User: Which surface does this antibody Fv cover on its target, the nucleoid-associated protein DD384_02910 from the Terrabacteria group?

Target: MNQMQQMLQQAQKMQRQLQKAHAELDTKEFTVEKAGLVTVVLTGDKKVKSISIDKDALNPDDAEMVQDTIIAAINEAIDQITEANNKIDEEITGRSGGLF

Starting design: VH: DVQLQESGPSLVKPSQTLSLTCSVTGDSISSDNWSWIRKFPGNRLEYMGYVSDSGTTYYNPSLKSRISITRDTSKNQYYLDLNSVTTEDTATYYCANYGGEYWGQGTLVTVSA VL: DIVLTQSPATLSVTPGNSVSLSCRASQSVGYDLHWYQQKSHESPRLLIKAAKYRVSGIPSRFSGSGSGTDFTLSINSVETEDFGMYFCQQSKSENRTFGGGTKLEIK

The predicted pose of the binder on its target:
Amino acid sequence: MNQMQQMLQQAQKMQRQLQKAHAELDTKEFTVEKAGLVTVVLTGDKKVKSISIDKDALNPDDAEMVQDTIIAAINEAIDQITEANNKIDEEITGRSGGLF
Amino acid sequence: DVQLQESGPSLVKPSQTLSLTCSVTGDSISSDNWSWIRKFPGNRLEYMGYVSDSGTTYYNPSLKSRISITRDTSKNQYYLDLNSVTTEDTATYYCANYGGEYWGQGTLVTVSA
Amino acid sequence: DIVLTQSPATLSVTPGNSVSLSCRASQSVGYDLHWYQQKSHESPRLLIKAAKYRVSGIPSRFSGSGSGTDFTLSINSVETEDFGMYFCQQSKSENRTFGGGTKLEIK
């Protein structure tokens, strides 16, 4: 097998490994609790599965704070999903980050 | 009723790995995120990290190269491994759920030659 | 890191009197500030979450206030069972931090 064929075979293997690993991640749940008041659950494909809000925060005076807390919780869950995807890419491609 | 209990050695030699177990009863560990916290002599508390319901982890940057938090859902347990300990790692170690609603009793670990 | 500075370090009080404990954050934490009590030889106990929300089962003499950088835990009519350490903790960042604590002791 010449050097060109080996590189192509390795690239195809890497692509299959990445596809499988990301597909498995898409089904995982990422739970984030913020301020002890809001819990969100996202799936790894970045879809919001559920939002739970502490009953004591469900009053008119706290509405803006609750909205901001939900936004923060969802964004943190998205950051966790992004990091999990990046770790998959690093593990399969062999890149360790930093200098090329 | 959710209860947490730490277990492991009370004495560890420098350069070794500190390994602790938190046993959870009254709920499945798959239903929450689970933390390790330590209290140093002099009443300083340090949040060490957590393992999530999806098995992802967060580690305090000051510990990131030395810490590992894992879980075994079949045993309803989660674990702390802290590598390369020094006497500065002497502390009371607590397991707790992420929200801080449930805590173990704490276990004192002394690092000494 | 977000540094939490608690004051005073020690607060001596006669049972029946009221006290206020301060926690100041080095940058805004919004409402993501929690209060814990720790008595000798016990684990921390969550008292107040999100600056002002008393946890179920906590006596009503405990209350919290503040937002942003300045927070207060108030204990109205201190009881003998209240003596111990009090810690604030922020969860604005994933790098959660605790304050240095206030020791509440009998005068």
């Amino acid at each position: 097998m010449n050097q060109m064929q080996q590189m192509l075979q390795q690239a195809q293997k890497m692509q299959r490994q990445l596809q499988k690993a990301h597909a498995e991640l898409d089904t995982k749940e990422f739970t984030v609790e913020k301020a002890g008041l809001v819990t969100v659950v996202l799936t790894g494909d970045k879809k919001v599965k559920s939002i739970s809000i502490d009953k004591d925060a469900l009053n008119p005076d706290d509405a803006e704070m609750v909205q901001d807390t939900i936004i923060a919780a969802i964004n943190e869950a998205i950051d966790q999903i992004t990091e999990a995807n990046n770790k998959i890419d690093e593990e399969i491609t062999g890149r360790s980050g930093g200098l090329f | 009723d959710v209860q947490l209990q730490e277990s492991g050695p009370s004495l560890v030699k420098p350069s070794q790995t500190l390994s602790l177990t938190c046993s959870v009863t009254g709920d499945s560990i798959s239903s929450d995120n689970w933390s390790w916290i330590r209290k140093f002599p002099g009443n300083r508390l340090e949040y060490m990290g957590y393992v999530s319901d999806s098995g992802t982890t967060y580690y305090n940057p000051s510990l990131k190269s030395r810490i590992s938090i894992t879980r075994d859902t079949s045993k309803n347990q989660y674990y702390l491994d802290l590598n390369s300990v020094t006497t500065e790692d002497t502390a009371t170690y607590y397991c707790a759920n992420y929200g801080g609603e449930y805590w173990g009793q704490g276990t004192l670990v002394t690092v000494s030659a | 890191d977000i540094v939490l500075t608690q004051s005073p370090a020690t607060l001596s009080v006669t049972p029946g009197n009221s006290v206020s404990l301060s926690c100041r954050a080095s940058q805004s934490v919004g409402y993501d500030l929690h209060w814990y009590q720790q008595k000798s030889h016990e684990s921390p106990r969550l008292l107040i979450k999100a600056a002002k929300y008393r946890v179920s089962g906590i006596p009503s003499r405990f209350s919290g206030s503040g937002s942003g950088t300045d927070f207060t835990l108030s204990i109205n009519s201190v009881e003998t069972e209240d003596f111990g350490m009090y810690f604030c903790q922020q969860s604005k960042s994933e790098n959660r931090t605790f304050g240095g604590g206030t020791k509440l002791e009998i005068k």

Advisor: It covers a strand and turn running from about Glu29 to Leu37, the stretch around Asp54, and neighboring helices that carry Asp62, Met65 and Glu76. All structures here are predictions, and effects on binding are judged from those modelled interfaces rather than measured. Antibody residues are marked heavy or light, and the rest belong to the target. Numbering is sequential along each chain.

User: Light Lys49, in the framework, lies against Gly36, hydrogen-bonds to its backbone and forms a salt bridge with Asp54. Would light Lys49Pro bind more weakly or more strongly?

Advisor: More weakly, the prediction says, and no reliable binding pose emerges. Proline can supply neither the charge nor the hydrogen bond, and it may also distort the backbone. The starting sequence remains the working design.

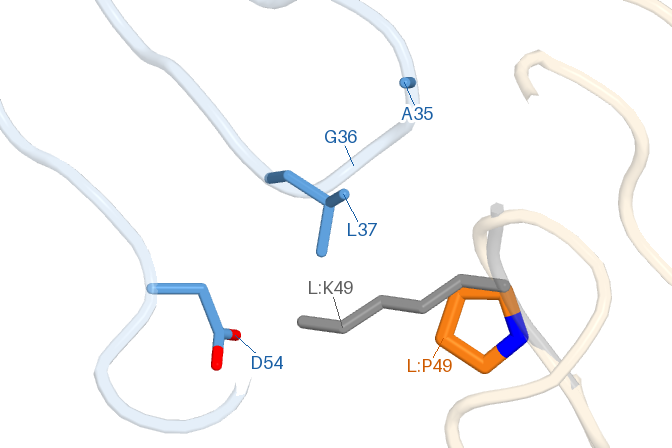
Light Lys49Pro is laid onto the earlier pose near Gly36 and Asp54, with the old side chain gray, the new one orange and target residues blue. Dashes in these pictures mark polar contacts in a single prediction; a bond that most other predictions lack is treated as absent in the text.

User: Heavy Thr56 in CDR-H2 grazes Gln80, and heavy Tyr98 in CDR-H3 rests on Glu33. Is heavy Thr56Ile with heavy Tyr98His worth synthesizing for tighter binding?

Advisor: Likely so: predicted binding improves, and both substitutions enter the working design. The isoleucine just reaches Phe30, while the histidine has no consistent partner. These sparse contacts do not explain the gain, and neither substitution can be credited alone.

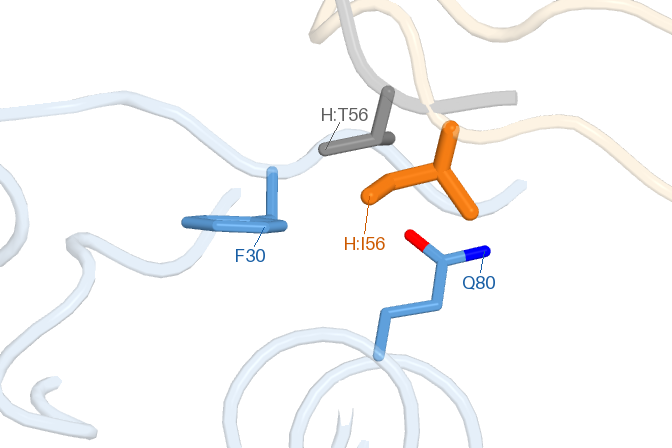
Heavy Thr56Ile is shown with target Phe30 and Gln80.

User: Heavy Asn33 in CDR-H1 hydrogen-bonds to the backbone of Thr31. Rate heavy Asn33Leu as positive, negative or null for affinity.

Advisor: Positive in the prediction, so it is kept. Leucine sits against Thr31, and heavy Ile56 now settles onto Phe30. Nonpolar packing along this strand seems to be worth more than the hydrogen bond, perhaps because leucine is easier to take out of water than asparagine.

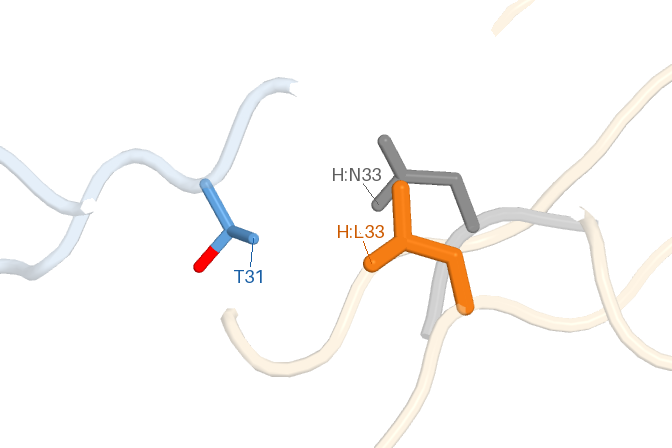
Heavy Asn33Leu is shown beside target Thr31.

User: Light Glu94 in CDR-L3 lies near Glu76, another negative charge. Is light Glu94Arg a help, a hindrance or neither?

Advisor: A help to computed binding, and it carries forward. Arginine lies along Glu76 and forms a salt bridge with Glu83, while the backbone of light Lys92 gains a hydrogen bond to Lys34. The likely reason is that repulsion from this acidic helix becomes attraction.

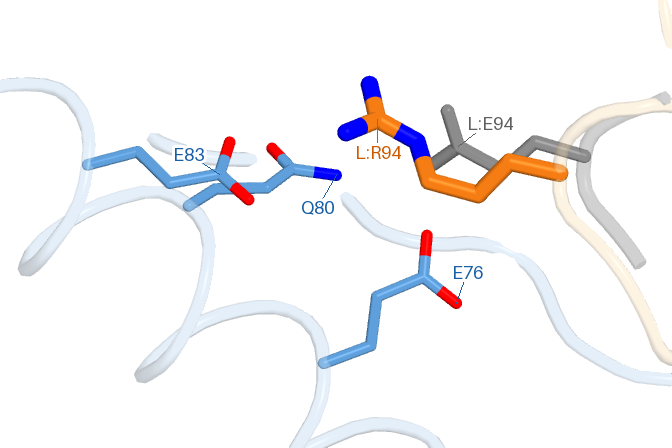
Light Glu94Arg is shown with target Glu76, Gln80 and Glu83.

User: Heavy Ser54 in CDR-H2 hydrogen-bonds to the backbone of Glu29. Does heavy Ser54Asn impair binding?

Advisor: Yes, predicted binding is impaired. Asparagine keeps the hydrogen bond, but heavy Ile56 loses its packing against Lys28. The larger side chain may shift the loop enough to cost its neighbor that contact. Serine stays.

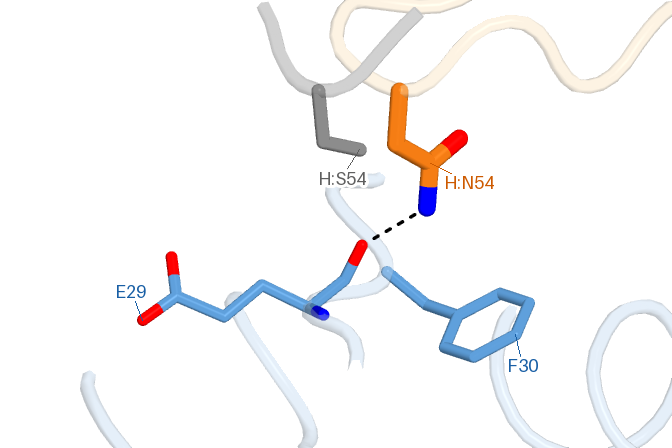
Heavy Ser54Asn appears beside target Glu29 and Phe30.

User: Light Asp32 in CDR-L1 sits against Ala35. Would a light Asp32Arg variant lose grip on the target?

Advisor: Yes, its modelled grip loosens greatly, and it finds no dependable pose. Although the target has many acidic residues nearby, this position lies close against the turn, where arginine is probably too bulky. The working design keeps aspartate.

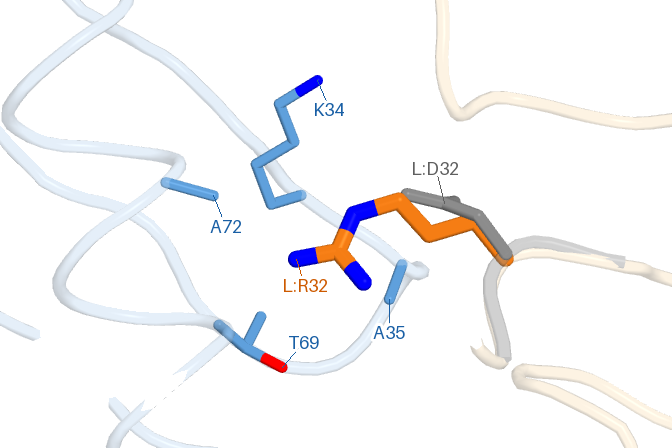
Light Asp32Arg is laid onto the earlier pose near target Lys34, Ala35 and Thr69.

User: Light Tyr31 in CDR-L1 contacts Met65, and light Ala50 in CDR-L2 nestles against Ala35 and Leu37. Would light Tyr31Leu with light Ala50Phe bind more weakly or more strongly than the working design?

Advisor: Far more weakly, by prediction, with no convincing arrangement of the complex. Phenylalanine may overfill the space beside the turn, and leucine may cover Met65 less well than a ring does. Their effects cannot be separated, and neither is kept.

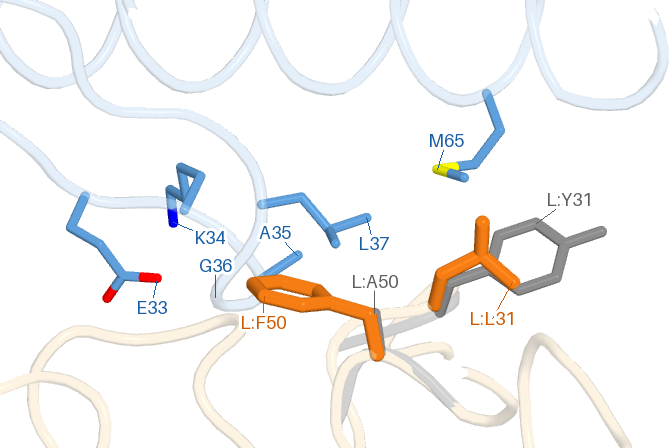
Light Tyr31Leu and light Ala50Phe are laid onto the earlier pose near target Ala35, Leu37 and Met65.

User: Heavy Asp32 in CDR-H1 has no lasting contact with the target. Is heavy Asp32Gly worth making for tighter binding?

Advisor: Probably not, since predicted binding is about the same. Glycine finds no partner either. Elsewhere, light Arg96 loses a salt bridge to Glu33, which suggests that this bridge contributes little. The working design is unchanged.

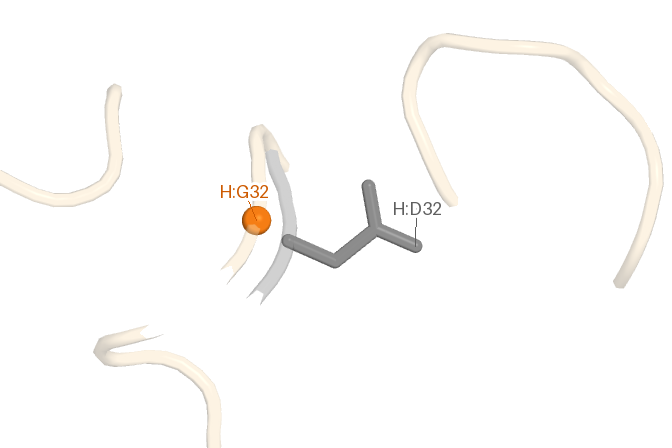
Heavy Asp32Gly is shown with no target residue close enough to draw.

User: Heavy His98 only brushes Glu33, while light Lys49 holds Gly36 and Asp54. How does heavy His98Tyr with light Lys49Asn rate for affinity: positive, negative or null?

Advisor: Strongly negative in the prediction, which cannot place the antibody with confidence, so both are dropped. Suspicion falls on the asparagine, which is short and uncharged and cannot form the Asp54 salt bridge. The tyrosine is already tolerated in the starting complex, though this variant does not isolate either change.

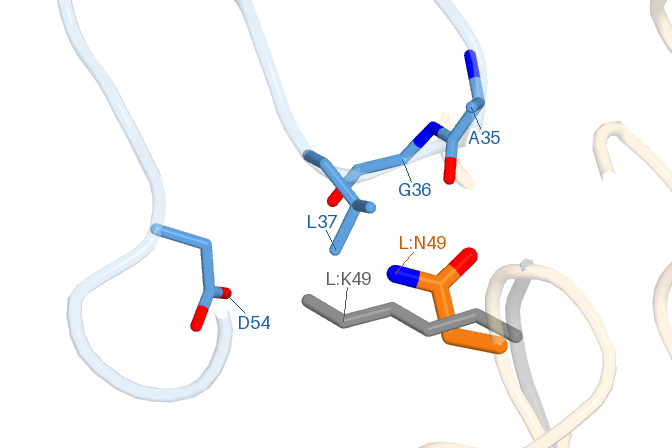
Light Lys49Asn is laid onto the earlier pose near target Gly36 and Asp54.

User: Light Lys52 in CDR-L2 forms a salt bridge with Asp62. What is the verdict on light Lys52Asn: help, hindrance or neither?

Advisor: A large hindrance to expected binding, and the pose becomes uncertain. This is a single substitution, so it points to the lysine's reach and charge as an important anchor at Asp62. Lysine stays.

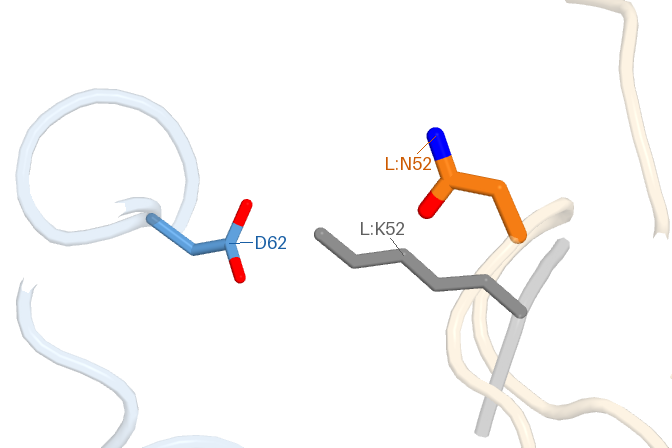
Light Lys52Asn is shown with target Asp62.

User: Heavy Asp53 in CDR-H2 hydrogen-bonds to Thr31. Light Tyr53 in CDR-L2 lies among Leu37, Asp56, Ala57 and Met65 and hydrogen-bonds to Asp62. Does heavy Asp53Glu with light Tyr53Ser impair binding?

Advisor: Yes, severely in the model, and no trustworthy pose remains. Serine is too small to fill the ring's place, which is the likelier cause, though the longer glutamate may contribute. Neither is adopted.

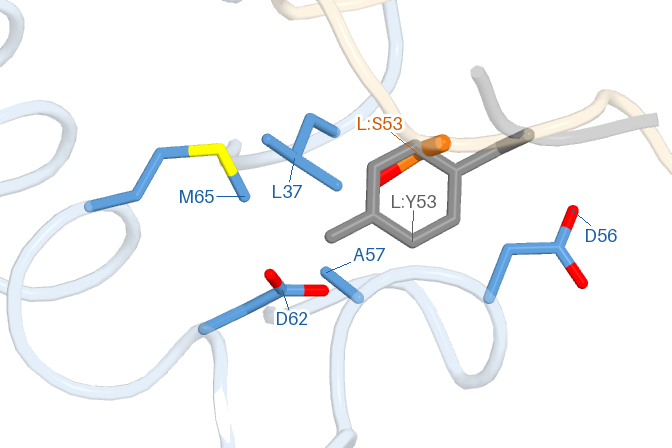
Light Tyr53Ser is shown among target Leu37, Asp56, Ala57, Asp62 and Met65.

User: Light Lys49 still pairs with Asp54 and hydrogen-bonds to the Gly36 backbone. If light Lys49Arg were made, would it lose grip?

Advisor: Yes, its grip is predicted to loosen. Arginine forms salt bridges with Asp54 and Asp56 and touches Gly36 and Leu37, but the backbone hydrogen bond disappears, and light Asp32 and light Ala50 both lose their packing on Ala35. A close fit around the turn appears to matter more than added charge pairing, so lysine is retained.

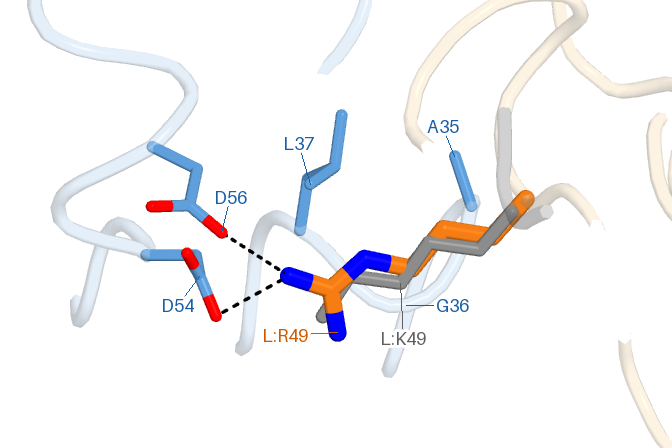
Light Lys49Arg is shown with target Ala35, Gly36, Leu37, Asp54 and Asp56.

User: Light Val55 in CDR-L2 makes no regular target contact, and light Lys92 in CDR-L3 hydrogen-bonds through its backbone to Lys34. Would light Val55Leu with light Lys92Phe bind more weakly or more strongly?

Advisor: More strongly, as modelled, and both join the working design. Leucine stays clear of the target and phenylalanine keeps the same backbone bond, so the contacts leave the gain unexplained. Removing a positive charge near Lys34 might help, but either substitution could be responsible.

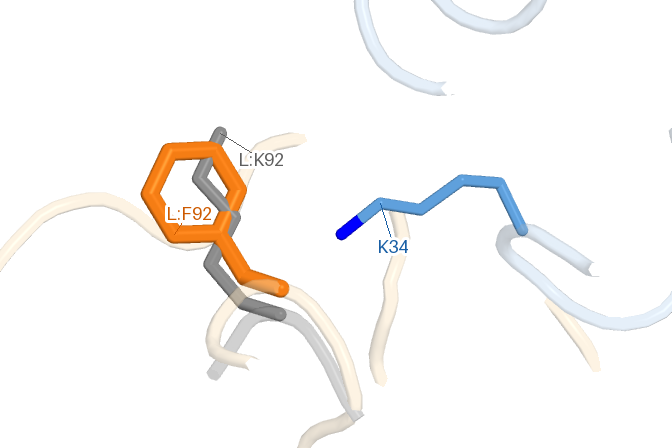
Light Lys92Phe appears beside target Lys34.

User: Light Arg96 in CDR-L3 forms a salt bridge with Glu33. Is light Arg96Pro worth synthesizing if I want tighter binding?

Advisor: Probably not, as computed binding hardly moves. Proline makes no stable contact with the target, which again suggests that the bridge is dispensable. The working design keeps arginine.

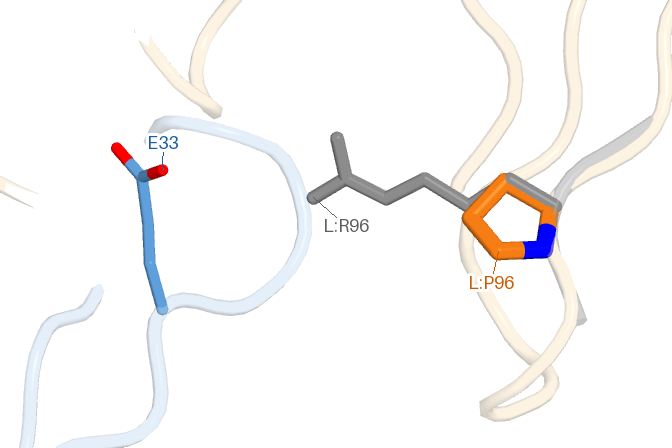
Light Arg96Pro is shown with target Glu33.

User: Heavy Asp53 touches and hydrogen-bonds to Thr31 but lies near the like-charged Glu29. Heavy Asp32 has no steady partner, heavy His98 skims Glu33, and light Arg96 pairs with Glu33. Rate heavy Asp32Gly, heavy Asp53Gly, heavy His98Tyr and light Arg96Pro together for affinity.

Advisor: Positive, according to the prediction, and all four are carried forward. The glycines and proline make no persistent target contacts, while the tyrosine rests on Glu33. Light Tyr31 gains packing on Ala35 and a hydrogen bond to Thr69, although heavy Glu101 now sits near the like charge of Glu33.

Heavy Asp32Gly and light Arg96Pro each look neutral alone, so relief of repulsion at Glu29 or the tyrosine's packing may be responsible. The substitutions could also depend on one another.

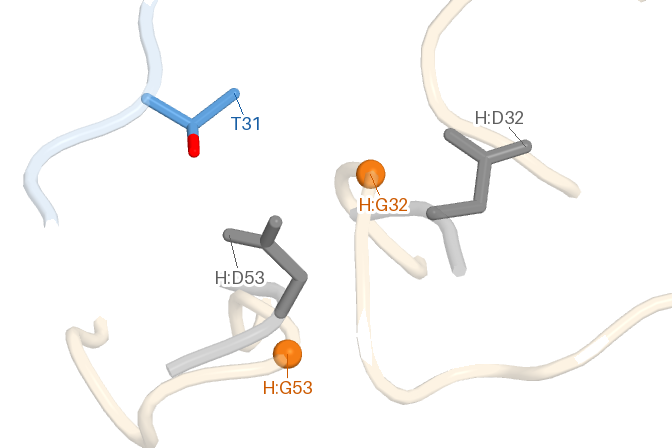
Heavy Asp53Gly and heavy Asp32Gly are shown with target Thr31.

User: Heavy Leu33 lies on Thr31, heavy Tyr98 on Glu33, and heavy Gly99 in CDR-H3 just reaches Glu33. Light Tyr53 still contacts Leu37, Asp56, Ala57, Asp62 and Met65. Are heavy Leu33Phe, heavy Tyr98Trp, heavy Gly99Thr and light Tyr53Gln together a help, a hindrance or neither?

Advisor: A major hindrance to predicted binding, with no well-defined pose, so none is kept. The larger heavy-chain residues may crowd the strand, and glutamine gives up the aromatic packing of light Tyr53. Both variants that remove this ring fare very poorly, though neither changes it alone.

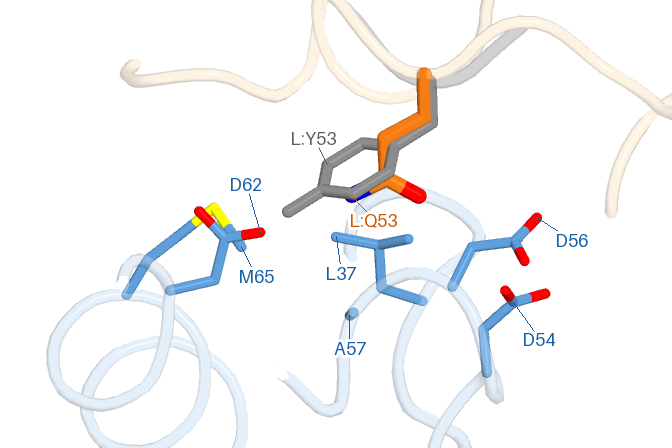
Light Tyr53Gln is laid onto the earlier pose near target Leu37, Asp56, Ala57, Asp62 and Met65.

User: Which design comes out best overall?

Advisor: The current working design, which is predicted to bind far better than the start. It carries heavy Asp32Gly, Asn33Leu, Asp53Gly and Thr56Ile, with light Val55Leu, Lys92Phe, Glu94Arg and Arg96Pro. Heavy position 98 is back to its original tyrosine.

Final design: VH: DVQLQESGPSLVKPSQTLSLTCSVTGDSISSGLWSWIRKFPGNRLEYMGYVSGSGITYYNPSLKSRISITRDTSKNQYYLDLNSVTTEDTATYYCANYGGEYWGQGTLVTVSA VL: DIVLTQSPATLSVTPGNSVSLSCRASQSVGYDLHWYQQKSHESPRLLIKAAKYRLSGIPSRFSGSGSGTDFTLSINSVETEDFGMYFCQQSFSRNPTFGGGTKLEIK

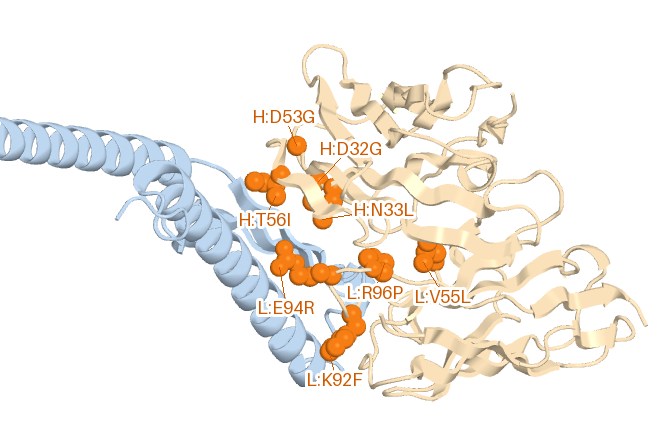
The whole final complex is shown with the target pale blue, the binder pale orange and the side chains that differ from the start as orange spheres.

User: What does this target want from a binder?

Advisor: The predictions favor a light chain fitted closely around Ala35, Gly36 and Leu37, with lysines at light 49 and 52 to meet Asp54 and Asp62. They favor arginine at light 94, facing Glu76 and Glu83, and a compact residue at light 32. Variants with several substitutions also suggest keeping light Ala50 small and retaining the rings of light Tyr31 and Tyr53 against Met65.

On the heavy chain, the best model places leucine at 33 and isoleucine at 56 along Lys28 to Thr31, a small hydrogen-bonding serine at 54, and tyrosine at 98 against Glu33.

The predictions argue against adding bulk beside the turn, replacing the anchoring lysines, or pointing an acidic side chain at Glu76. Positive charge appears to help only where it fits: arginine is favored at light 94, dispensable at light 96 and disfavored at light 32 and 49.